# Side-chain replacements in a minibinder for a Maribacter STAS/SEC14 protein

The starting design is a 65-residue minibinder that lays two helices against a mostly helical face of a STAS/SEC14 domain-containing protein from Maribacter.

Target: MDIKFKRDQDFLYVDVVGSFDLDSFITLLRRIGSEDNDMIIIDATDLQGTDISYDIRYELVVAAKEYLNEETKYAVVWPPKDINNFIISNLNRFGVTIQIFPKLAKAKKWLLSLS

Starting design: MTKREERLAALAILIKYSREMIKQQAEKVKAAKKAGSELYKKYKRQYGEMKAGRKKAIAKYKALQ

The predicted pose of the binder on its target:
Amino acid sequence: MDIKFKRDQDFLYVDVVGSFDLDSFITLLRRIGSEDNDMIIIDATDLQGTDISYDIRYELVVAAKEYLNEETKYAVVWPPKDINNFIISNLNRFGVTIQIFPKLAKAKKWLLSLS
Amino acid sequence: MTKREERLAALAILIKYSREMIKQQAEKVKAAKKAGSELYKKYKRQYGEMKAGRKKAIAKYKALQ
Repeated sequence: MDIKFKRDQDFLYVDVVGSFDLDSFITLLRRIGSEDNDMIIIDATDLQGTDISYDIRYELVVAAKEYLNEETKYAVVWPPKDINNFIISNLNRFGVTIQIFPKLAKAKKWLLSLS
Repeated sequence: MTKREERLAALAILIKYSREMIKQQAEKVKAAKKAGSELYKKYKRQYGEMKAGRKKAIAKYKALQ
């Protein structure tokens, strides 16, 4: 799993490519949770293995709650065939501002509407 | 809060709300079976994974108490 960071005036972009890996994704959550940005986009459009097993999704929720901060707004871009709200709904219950989208344009529009 | 307390709180909420999501998934499996949908196998697999994950979350909660 390979991760590339890119910034403009509004967003921190996090491009995630290769194949899904739990330990690498937890490391990513720690890094982005420590970033001093208002708006972060996690773009996994080209990531493989994105039909993540639900038992692994429980671990991702717990890790994301531990590392993501409640002041930042997160948008996740995910392959449309594998989108569901299991992780997002639970993180919203914890006060994390996060949403999942099939396209980058929708993610950017949503983040800007919160400002 | 301590890291332990934060993890316990997260697990408690996850255990609570995953029960309802599992019930909803069971209804999706039932409907897909009745309709002869090609999604039946996928929904049934996901149902099993959700139950296994919830069981593991409960075990972790008890171990951290």

The binder's first helix covers target Tyr58, Val62, Phe86 and Phe94, while its second meets target Tyr54 and nearby acidic residues. All structures and outcomes here are computed predictions, not laboratory measurements.

## Round 1: p.Arg45Asn

Q: Binder Arg45, in the second helix, forms a salt bridge with target Asp51. How does asparagine compare?

A: It scores far below the start. Asn45 holds no lasting contact, probably being too short and lacking the charge to engage Asp51.

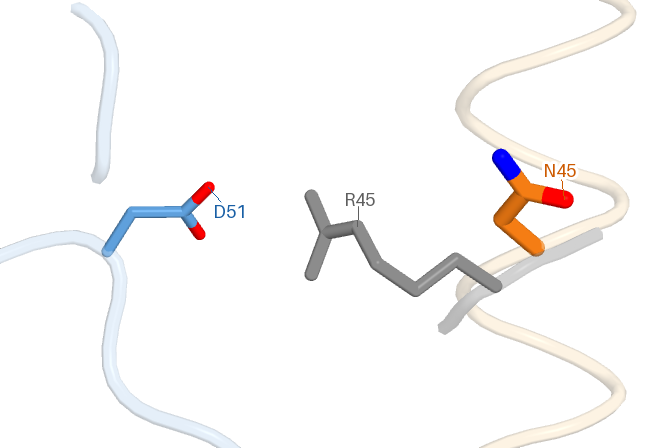
p.Arg45Asn beside target Asp51, with the old side chain gray, the new one orange and target residues blue. Throughout, dashed lines are the polar contacts of just the one model drawn; the text goes by what most predictions agree on, which may be fewer bonds.

## Round 2: p.Glu49Ile

Q: Second-helix Glu49 rests against target Ser53 and Tyr54, hydrogen-bonding to the latter's backbone. What does isoleucine do?

A: The design falls far below the start. Ile49 only grazes Tyr54, and neighboring contacts disappear, suggesting that the hydrogen bond helps seat this helix.

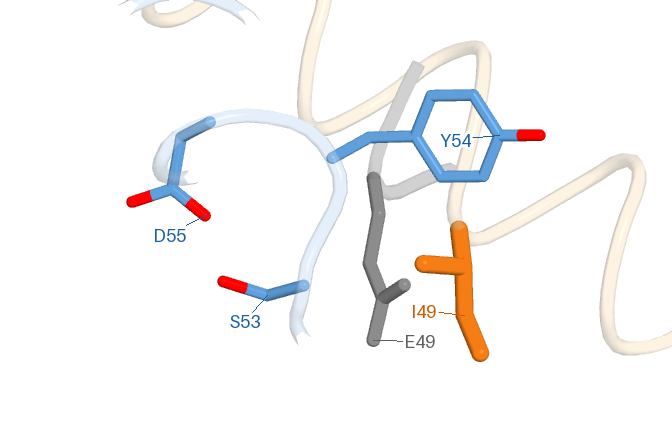
p.Glu49Ile with target Ser53, Tyr54 and Asp55.

## Round 3: p.Glu49Val/p.Lys56Gln

Q: Binder Glu49 holds the target backbone, and Lys56 pairs with target Asp55. What if they become valine and glutamine?

A: The pair scores far below the start. No reliable binding arrangement emerges, so contacts cannot apportion the blame.

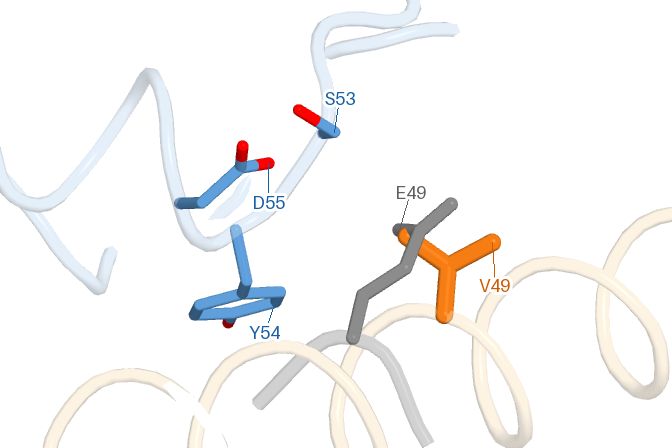
p.Glu49Val with target Ser53, Tyr54 and Asp55.

## Round 4: p.Gly53Ile

Q: Second-helix Gly53 brushes target Asp55 and Tyr58. How does isoleucine fare?

A: It lands far below the start. The binder's placement becomes uncertain, perhaps because a branched side chain has no room here.

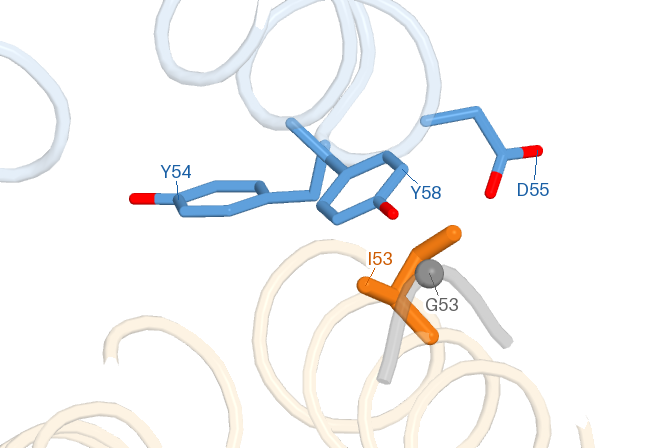
p.Gly53Ile near target Tyr54, Asp55 and Tyr58.

## Round 5: p.Ile13Glu/p.Tyr17Asp

Q: In the first helix, Ile13 touches target Phe94, and Tyr17 touches target Arg93. What happens when both turn acidic?

A: This variant scores below the start. Both contacts persist, and Asp17 adds a salt bridge to Arg93. Placing a charge against nonpolar Phe94 may be the cost, though neither replacement is tested alone.

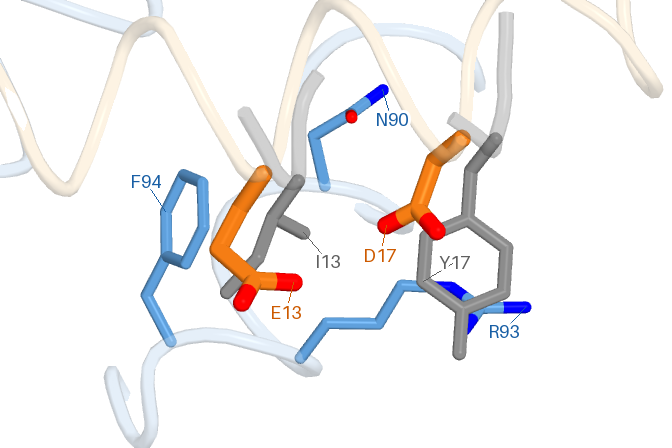
p.Ile13Glu/p.Tyr17Asp with target Asn90, Arg93 and Phe94.

## Round 6: p.Leu14Phe

Q: First-helix Leu14 sits among target Tyr58, Val61, Phe86 and Asn90. What follows from phenylalanine?

A: The result is far below the start, with no dependable pose. The rigid ring is probably too large for this pocket.

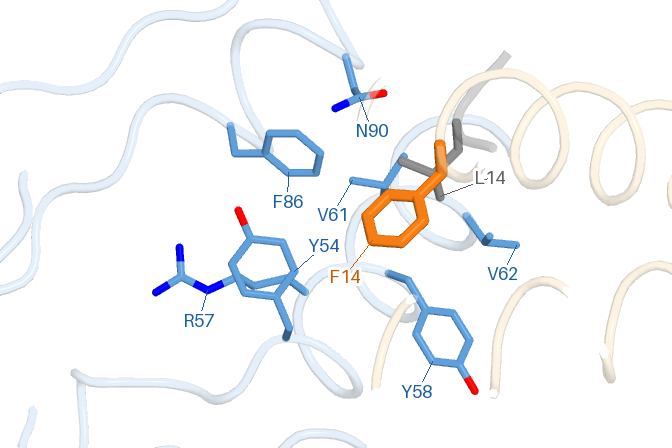
p.Leu14Phe amid target residues including Tyr58, Val61, Phe86 and Asn90.

## Round 7: p.Glu49Gly

Q: Binder Glu49 contacts target Ser53 and Tyr54. What if glycine removes its side chain?

A: It scores below the start, though less severely than isoleucine. Gly49 hardly reaches Tyr54. Both replacements lose the hydrogen bond, and isoleucine may also fit awkwardly.

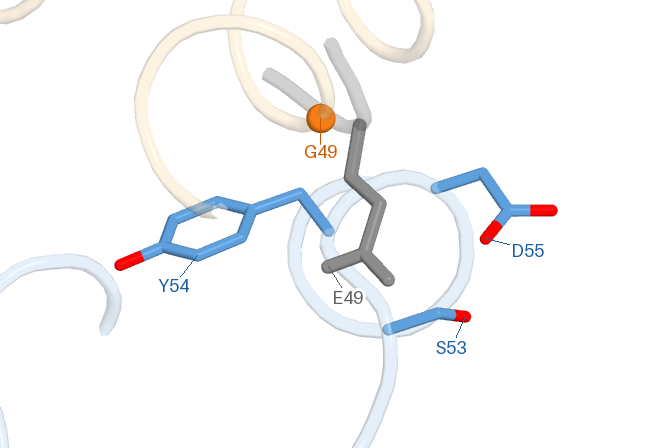
p.Glu49Gly with target Ser53, Tyr54 and Asp55.

## Round 8: p.Leu11Ile

Q: First-helix Leu11 leans on target Val62. How does its isomer compare?

A: It scores about level with the start and is not kept. Contact with Val62 loosens, suggesting some tolerance in nonpolar shape here.

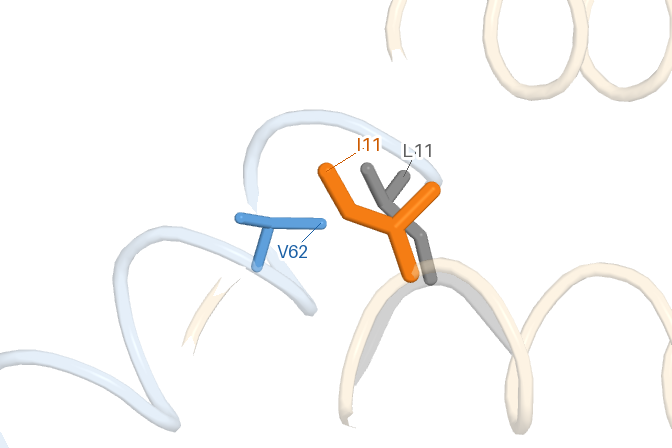
p.Leu11Ile beside target Val62.

## Round 9: p.Ile22Val

Q: First-helix Ile22 skims target Tyr58. What does the smaller valine do?

A: The outcome is essentially unchanged, and the start remains the running best. Val22 is equally peripheral, which likely explains the tie.

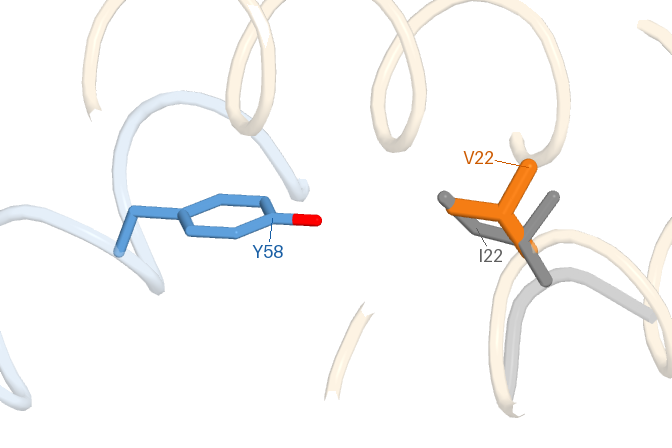
p.Ile22Val beside target Tyr58.

## Round 10: p.Lys56Trp

Q: Second-helix Lys56 makes a salt bridge with target Asp55. How does tryptophan fare?

A: It scores above the start and becomes the running best. Trp56 lies against target Tyr58, Glu59 and Val62, while binder Ser18 gains a hydrogen bond to Tyr58. The surface covered by the broad ring plausibly outweighs the lost salt bridge.

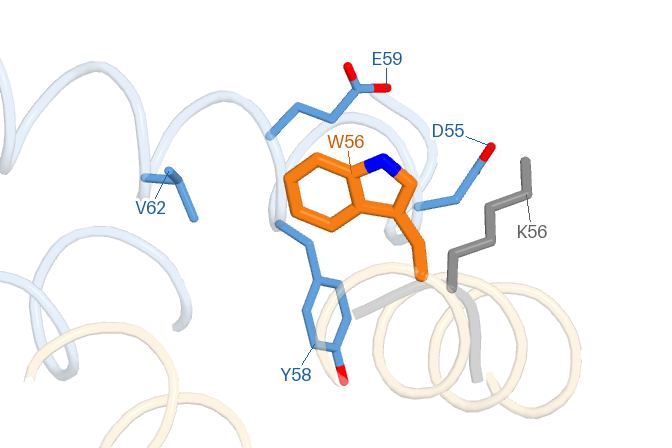
p.Lys56Trp with target Asp55, Tyr58, Glu59 and Val62.

## Round 11: p.Tyr17Asp/p.Arg54Trp

Q: Binder Tyr17 rests on target Arg93, and binder Arg54 on target Tyr58. What do aspartate and tryptophan do together?

A: They score above the running best, and both carry forward. Asp17 forms a salt bridge with Arg93, whereas Trp54 only grazes Tyr58. Charge pairing is a plausible contributor, but neither replacement is isolated, and the same bridge accompanies a drop in round 5.

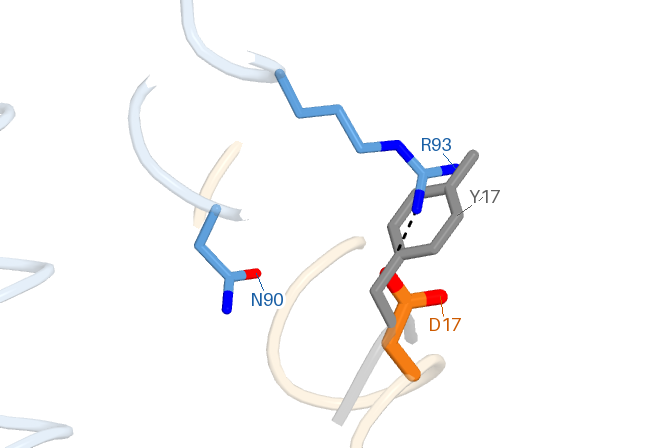
p.Tyr17Asp with target Asn90 and Arg93.

## Round 12: p.Arg7Tyr

Q: First-helix Arg7 pairs with target Glu66. What happens with tyrosine?

A: The design drops far below the running best. Tyr7 hydrogen-bonds to target Glu59 and touches Val62, but the binder shifts, losing contacts at target Tyr58, Arg93 and Phe94. The ring may pull the helix out of position.

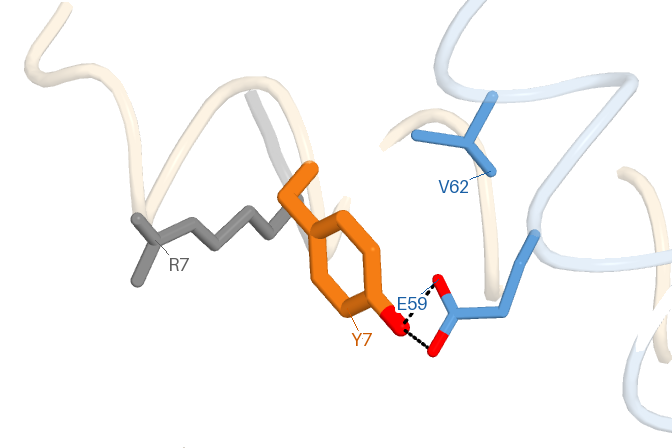
p.Arg7Tyr near target Glu59 and Val62, with the old binder overlaid on the new pose.

## Round 13: p.Arg7Leu

Q: What if binder Arg7, still paired with target Glu66, becomes leucine?

A: Leucine scores above the running best and is kept. It nestles against target Lys65 and Glu66, and binder Glu6 gains a salt bridge to Lys65. A compact nonpolar group seems to suit the hydrocarbon stems of these charged target residues.

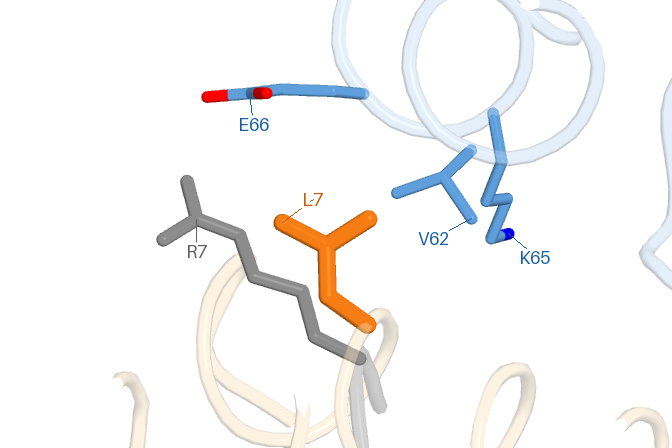
p.Arg7Leu with target Val62, Lys65 and Glu66.

## Round 14: p.Ser18Leu/p.Glu49Lys

Q: Binder Ser18 hydrogen-bonds to target Tyr58, and Glu49 to the target backbone at Tyr54 and Asp55. How do leucine and lysine compare?

A: Together they score far below the running best. The binder moves, with Leu18 meeting target Tyr54 and Lys49 pairing with target Asp51. Losing the hydrogen bonds probably unseats it, though either replacement could be responsible.

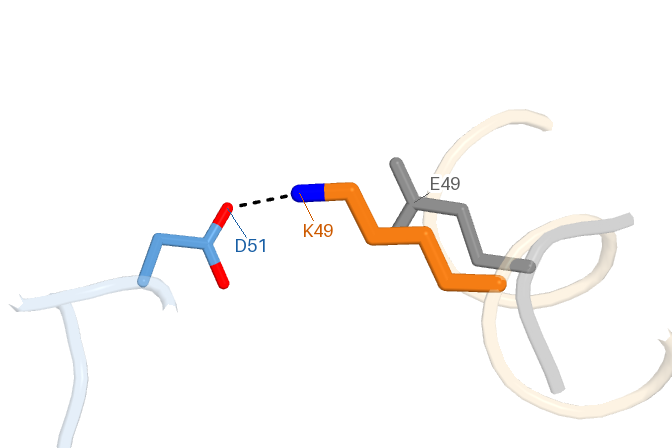
p.Glu49Lys near target Asp51, with the old binder overlaid on the new pose.

## Round 15: p.Glu6Trp/p.Ile13Phe

Q: First-helix Glu6 pairs with target Lys65 near target Glu70, and Ile13 touches target Phe94. What if both become aromatic?

A: The variant comes in below the running best. Trp6 lies on Lys65, and Phe13 contacts target Arg93 and Phe94. The lost salt bridge or the extra bulk may matter, but their effects cannot be separated.

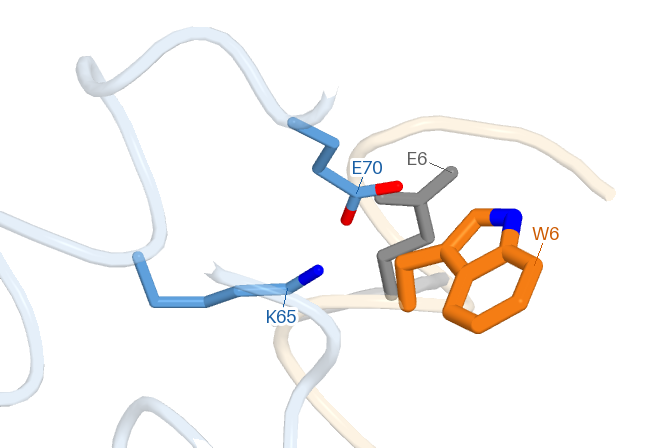
p.Glu6Trp with target Lys65 and Glu70.

## Round 16: p.Arg45Met

Q: Binder Arg45 now only brushes target Asp51. How does methionine fare?

A: It scores roughly even with the running best and is not adopted. Met45 makes no stable contact. Unlike in round 1, there is no salt bridge to lose, which may explain the difference.

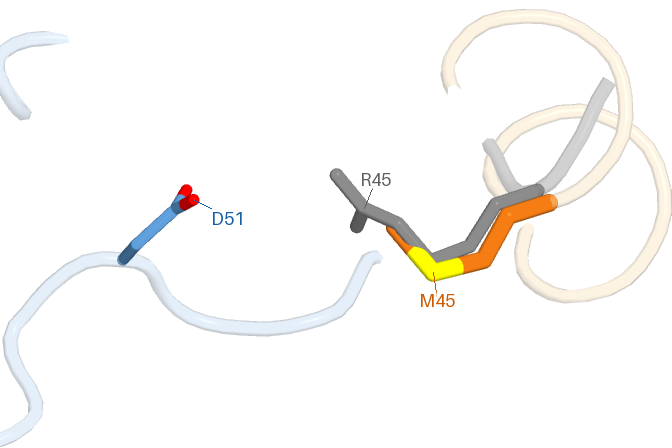
p.Arg45Met beside target Asp51.

## The overall best: p.Arg7Leu/p.Tyr17Asp/p.Arg54Trp/p.Lys56Trp

The round 13 design scores far above the start, and its interface is predicted with confidence.

Final design: MTKREELLAALAILIKDSREMIKQQAEKVKAAKKAGSELYKKYKRQYGEMKAGWKWAIAKYKALQ

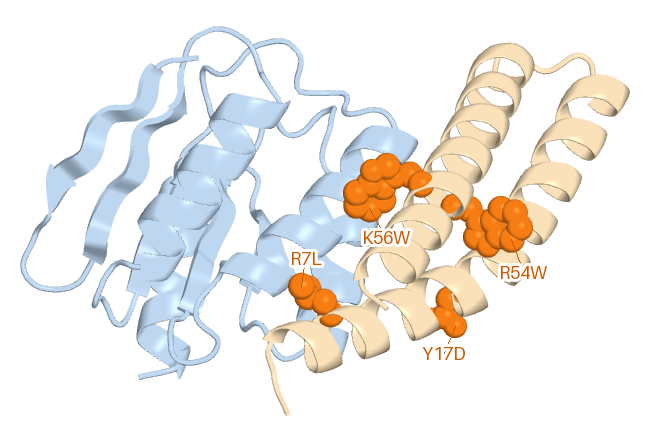
The final complex, with the target pale blue, the binder pale orange and side chains differing from the start as orange spheres.

## What this target wants

On the binder's second helix, the predictions favor glutamate at 49 to hydrogen-bond with the backbone of target Tyr54, glycine at 53, and tryptophan at 56 across target Tyr58, Glu59 and Val62.

On the first helix, they favor moderately sized aliphatic residues: Leu7 against target Lys65 and Glu66, Leu11 against Val62, Ile13 against Phe94, and Leu14 against Tyr58. Polar partners complete the modelled interface, with binder Glu6, Asp17 and Ser18 meeting target Lys65, Arg93 and Tyr58 respectively, although their individual contributions remain untested.

The predictions argue against tyrosine at binder position 7, phenylalanine at 14, isoleucine at 53, giving up Glu49, and removing Arg45 while it still pairs with target Asp51.